# A minibinder sheet against an archaeal DUF4314 protein

The target was a DUF4314 domain-containing protein from an archaeon, possibly a single domain of it: MLEDLVGKRIKLLDMKNELSFGKTLKRGDIGTVVDVNKVNLPPKPFTQIWVKFDNGNFIALLMGEDRFEIL

The starting binder had 93 residues: SRVIGIQIRASDDGTGFISLPLKDPDSFPDGPGAPITFGWVPGEKPSIENADFLTEEALAEILALFDEYADRLDDEAAVAELAEKIAAVIDAQ

The site lay across the target's β-strands, where Val39, Phe46, Trp50, Phe58, Ala60 and Leu62 formed a largely nonpolar surface around Gln48. Leu41, Pro42 and Pro43 bordered it in a loop, and Asp35, Glu65 and Asp66 supplied negative charge. The binder faced it with four strands. All structures and binding outcomes described here were computed; none was measured.

## Across the binder's strands

The first trial changed Ile6 to Arg in the binder's first strand, where the isoleucine only grazed the target's Phe58 and Ile59. Predicted affinity was about the same, and the starting design remained the current lead. The variant could not be placed reliably on the target, so the arginine's contacts were unknown.

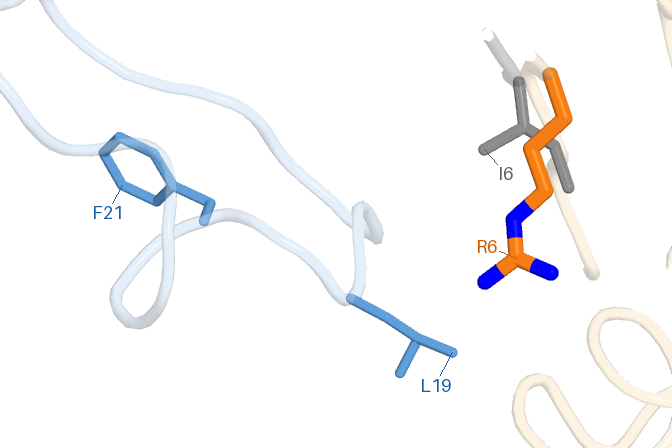
Ile6 to Arg near target Leu19 and Phe21, with the old side chain gray, the new one orange and target residues blue. Only one of the repeated predictions is pictured each time, with dashes for its possible hydrogen bonds; the discussion ignores those that don't recur across predictions.

Next came Gln7 to Leu together with Thr37 to Met. The binder's Gln7 had hydrogen-bonded to target Gln48 and the Ala60 backbone while lying against Ala60 and Leu62; Thr37 had touched target Val39 and Leu41. The pair was predicted to be harmful and was dropped. No dependable model of the complex emerged. Leucine cannot make glutamine's side-chain hydrogen bonds, but the methionine may have been equally responsible.

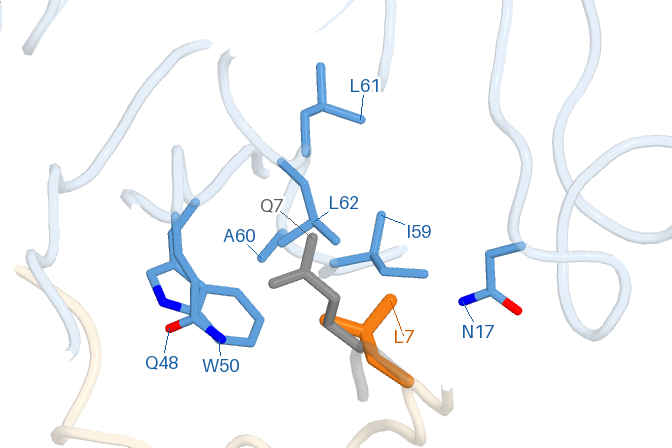
Gln7 to Leu among target Gln48, Trp50, Ala60 and Leu62.

In the binder's fourth strand, Glu49 to Met replaced a side chain resting on target Leu41. This was predicted to be harmless, though no improvement, and was not kept. The binding geometry was too uncertain to show what methionine touched.

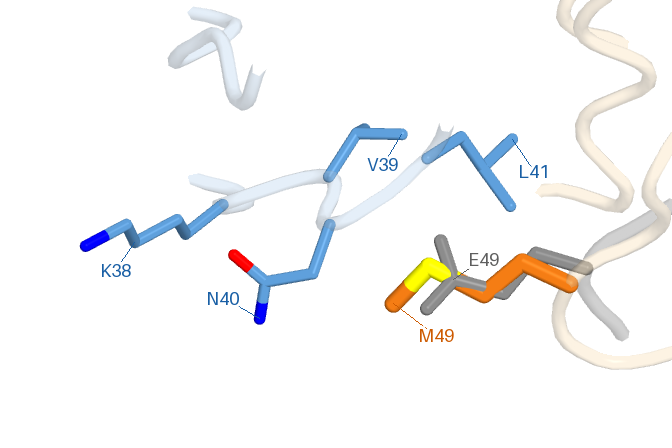
Glu49 to Met beside target Lys38, Val39, Asn40 and Leu41.

Phe17 to Tyr added a hydroxyl to a second-strand ring that lay against the target's Phe46 and Leu62. Predicted affinity hardly moved, leaving the current lead in place. Tyrosine kept the same partners, as suited so similar a ring. Elsewhere, binder Gln7 lost its bond to Gln48 and gained contact with Ile59.

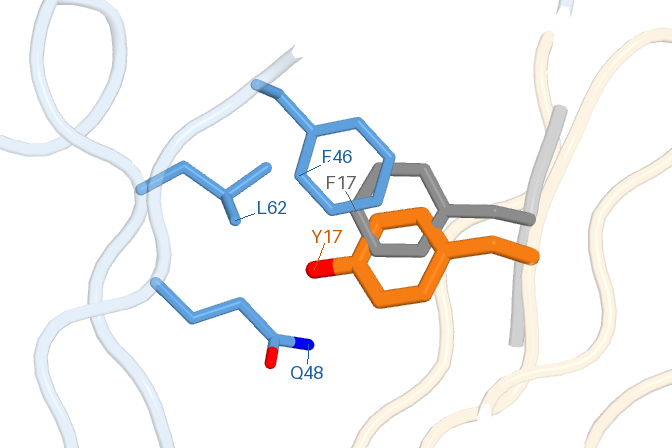
Phe17 to Tyr near target Phe46, Gln48 and Leu62.

## The aromatic patch and the first strand

The following trial combined Pro21 to Arg with Ser47 to Gln. The binder's proline had sat against target Trp50 and Phe58, and its serine against Pro42. Predicted affinity rose, and this design became the current lead. Arg21 retained the aromatic contacts and formed a salt bridge with target Asp35, while Gln47 stayed against Pro42. Arginine plausibly suited a place where rings adjoined an acid, since its long side chain can lie over the former and reach the latter. Neither replacement was tested alone, however.

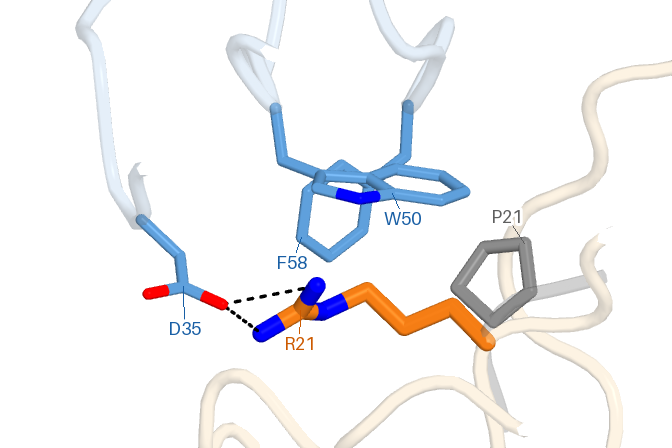
Pro21 to Arg beside target Asp35, Trp50 and Phe58.

Ile8 to Val shortened a binder side chain that only brushed target Asn17 and Leu19. The replacement was computed to be neutral and was set aside. Valine touched Leu19 and its backbone hydrogen-bonded to Asn17, but these contacts apparently added little.

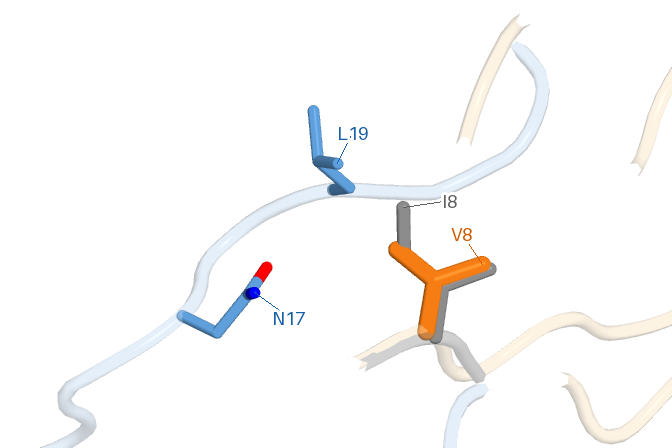
Ile8 to Val near target Asn17 and Leu19.

Ile6 to Tyr and Gln7 to Tyr were then tried together. In the current lead, Ile6 skimmed target Trp50, Phe58 and Ile59, and Gln7 touched Ala60. Predicted affinity was lower, so both were discarded. Tyr6 met the target's Ser20 and Phe21; Tyr7 reached Met15, Asn17, Ile59, Ala60 and Leu62 and hydrogen-bonded to Asp66. These broader contacts did not explain the loss, although neighboring bulky rings may have hindered the strand's fit.

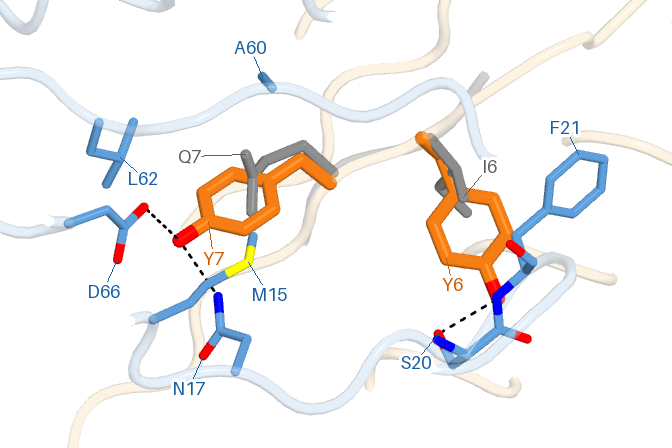
Gln7 to Tyr and Ile6 to Tyr amid target Met15, Asn17, Ser20, Phe21, Ala60, Leu62 and Asp66.

## The acidic borders

Arg21 to Asn removed the binder side chain that spanned target Trp50, Phe58 and Asp35. The change was expected neither to help nor to hurt, and arginine stayed. Asparagine kept the aromatic contacts without the salt bridge, while binder Pro32 moved against Asp35 and the Pro29 backbone bonded to target Lys52. The salt bridge therefore seemed dispensable, or at least replaceable.

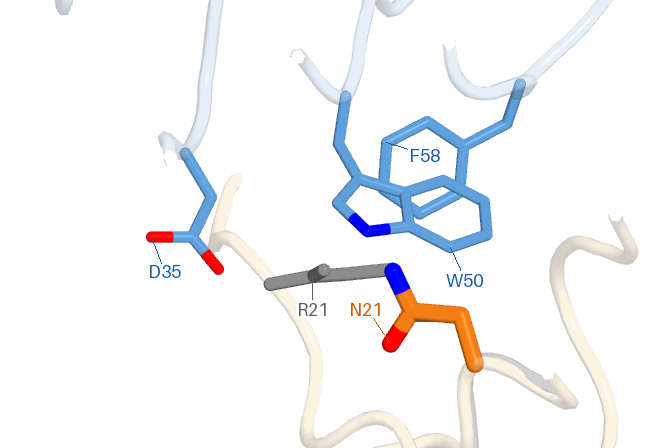
Arg21 to Asn beside target Asp35, Trp50 and Phe58.

Arg9 to Leu altered the other charged border. The binder's arginine had paired with target Glu65, hydrogen-bonded to the Asn17 backbone and touched Asn17 and Leu62. Predicted affinity held roughly steady, and the current lead was unchanged. Leucine merely grazed Asn17, suggesting that the lost interactions were worth little overall, as is common when water competes for charged groups.

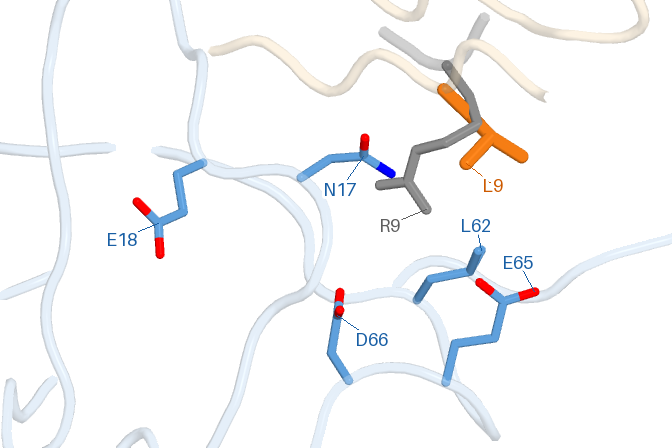
Arg9 to Leu near target Asn17, Leu62, Glu65 and Asp66.

Another trial joined Arg9 to Tyr with Ser19 to Asn. Besides the same arginine contacts, it removed a binder serine that hydrogen-bonded to target Gln48 and touched Trp50. Predicted affinity fell sharply, and the design was abandoned. It could not be positioned with any certainty. Since leucine had been tolerated at position 9, the tyrosine's bulk or crowding at position 19 seemed likelier causes than the missing charge.

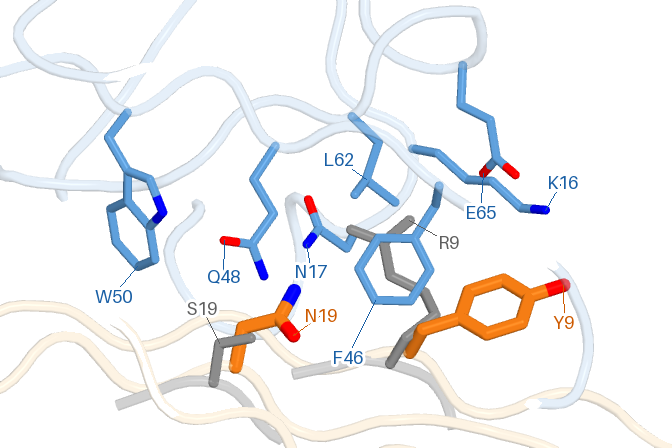
Arg9 to Tyr and Ser19 to Asn near target Asn17, Gln48, Trp50, Leu62 and Glu65.

Arg21 to Gln was paired with Ala80 to Val. The arginine had contacted target Asp35, Trp50 and Phe58, whereas the alanine, in the binder's second helix, had no lasting partner on the target. The combination was computed to be unfavorable and was not retained. Gln21 kept the rings but lost Asp35, and Val80 touched target Leu19. Asparagine had given up the same salt bridge harmlessly, so that loss alone was a poor explanation, and the cause remained unresolved.

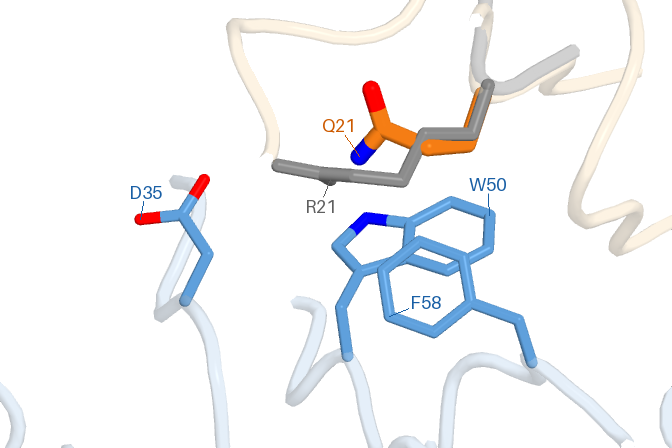
Arg21 to Gln beside target Asp35, Trp50 and Phe58.

## Around the target's Phe46

Phe17 to Gln replaced the binder ring lying against target Phe46 and Leu62. Predicted affinity was higher, making this the current lead. Glutamine kept Phe46 but released Leu62, and binder Ile6 gained backbone-to-backbone hydrogen bonds with target Phe58 and Ala60. A slimmer, more flexible side chain may have let the first strand settle against the target's strand, which neither phenylalanine nor tyrosine had done.

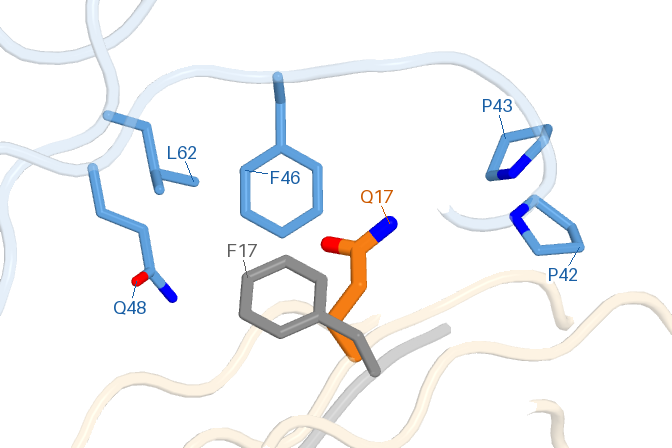
Phe17 to Gln near target Pro42, Pro43, Phe46, Gln48 and Leu62.

In the binder's third strand, Gly39 to Val added a side chain where there had been only glancing contact with target Leu41 and Pro42. The replacement was predicted to be helpful and joined the current lead. Valine nestled against Leu41 and Phe46, probably filling a nonpolar gap while also favoring strand geometry. Binder Gln7 gained contact with Trp50 and Arg9 a salt bridge with Asp66, although Ile6 lost its bond to Ala60.

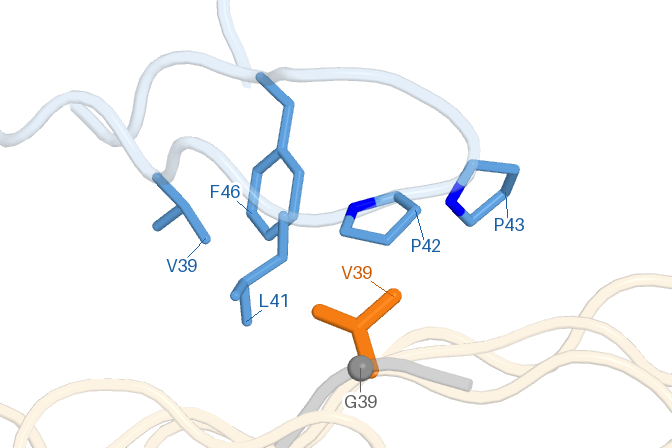
Gly39 to Val among target Val39, Leu41, Pro42, Pro43 and Phe46.

## The rim and the center

Glu49 to Gln removed the charge from a binder residue now lying against target Val39 and Leu41. Predicted affinity was essentially unchanged, and glutamate was retained. Glutamine kept those contacts and hydrogen-bonded to the backbone of target Lys38 and Asn40, perhaps only exchanging bonds to water for bonds to protein.

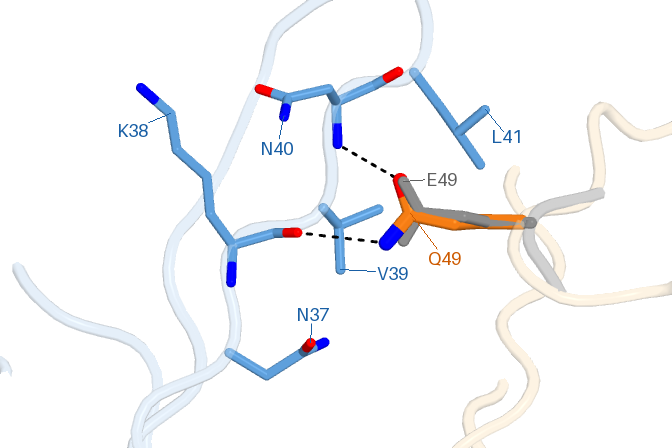
Glu49 to Gln beside target Lys38, Val39, Asn40 and Leu41.

Gln7 to Ala trimmed the central binder residue that hydrogen-bonded to target Gln48 and touched Trp50, Ala60 and Leu62. This was expected to hurt, so glutamine stayed. Alanine still met Trp50 and Ala60 but no longer reached Gln48 or Leu62. The position probably needed both length and a fitting polar tip, consistent with the poorer predictions for the designs carrying leucine or tyrosine there.

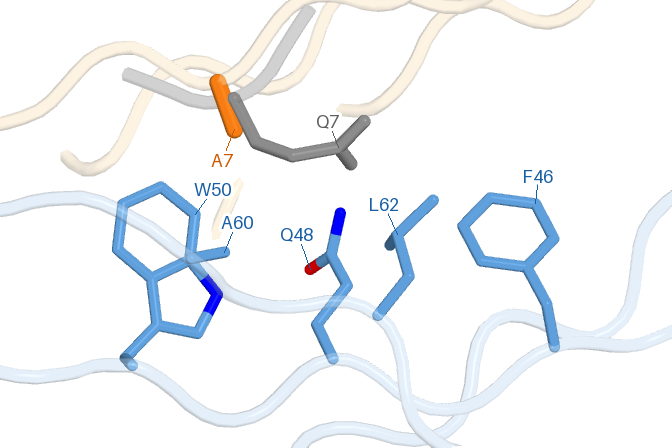
Gln7 to Ala among target Gln48, Trp50, Ala60 and Leu62.

Glu44 to Met changed a binder loop residue with no persistent target contact. It was computed to make little difference and was not adopted. Methionine likewise found no partner, presumably because it lay too far from the site.

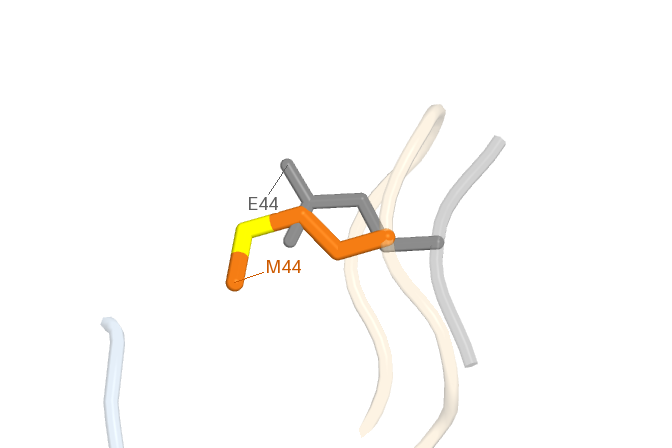
Glu44 to Met, with no target residue close enough to be drawn.

Glu76 to Tyr replaced a residue of the binder's second helix that rested against target Asn17 and Leu19. Predicted affinity fell, and the current lead stood. Tyrosine touched Asn17 but lost Leu19; its rigid ring may have followed this loop less well than the flexible glutamate.

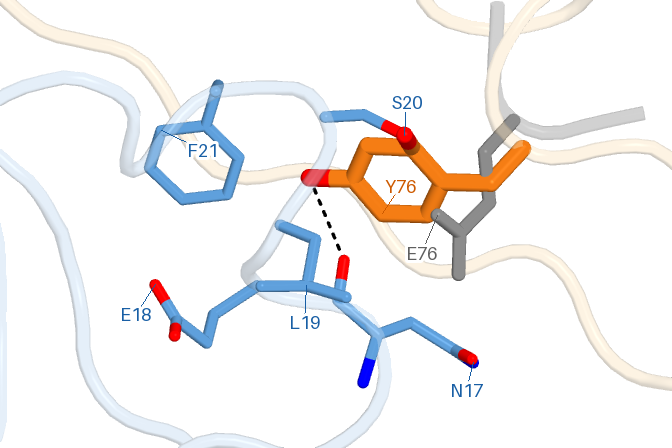
Glu76 to Tyr near target Asn17, Glu18, Leu19, Ser20 and Phe21.

## The assembled interface

The best design carried Phe17 to Gln, Pro21 to Arg, Gly39 to Val and Ser47 to Gln. Its predicted affinity was much higher than the starting binder's, and its interface was modelled with confidence.

Its sequence was: SRVIGIQIRASDDGTGQISLRLKDPDSFPDGPGAPITFVWVPGEKPQIENADFLTEEALAEILALFDEYADRLDDEAAVAELAEKIAAVIDAQ

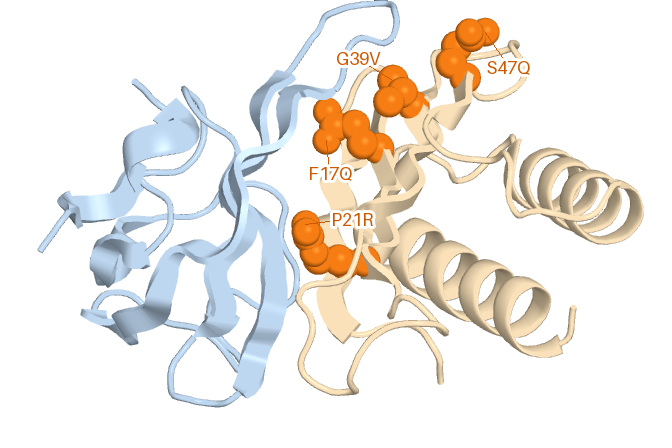
The final complex, with the target pale blue, the binder pale orange and the replaced side chains as orange spheres.

The predictions favored a binder whose first strand paired with the target's Phe58 backbone, with glutamine at position 7 and serine at 19 bonding to target Gln48 beside Trp50. Near target Phe46 and Leu41, they favored glutamine over an aromatic ring at binder position 17, and a compact nonpolar valine at 39. Arg21 and Gln47 were favored as a pair, covering the target's aromatic patch and proline loop respectively, though asparagine also served at 21.

Individual salt bridges and extra rim hydrogen bonds counted for little in the models. The changes to avoid were shortening binder Gln7 and putting tyrosine at 76. Leucine at 7, tyrosine at 6, 7 or 9, asparagine at 19, glutamine at 21, methionine at 37 and valine at 80 also warranted caution, although each was predicted to be harmful only as part of a pair.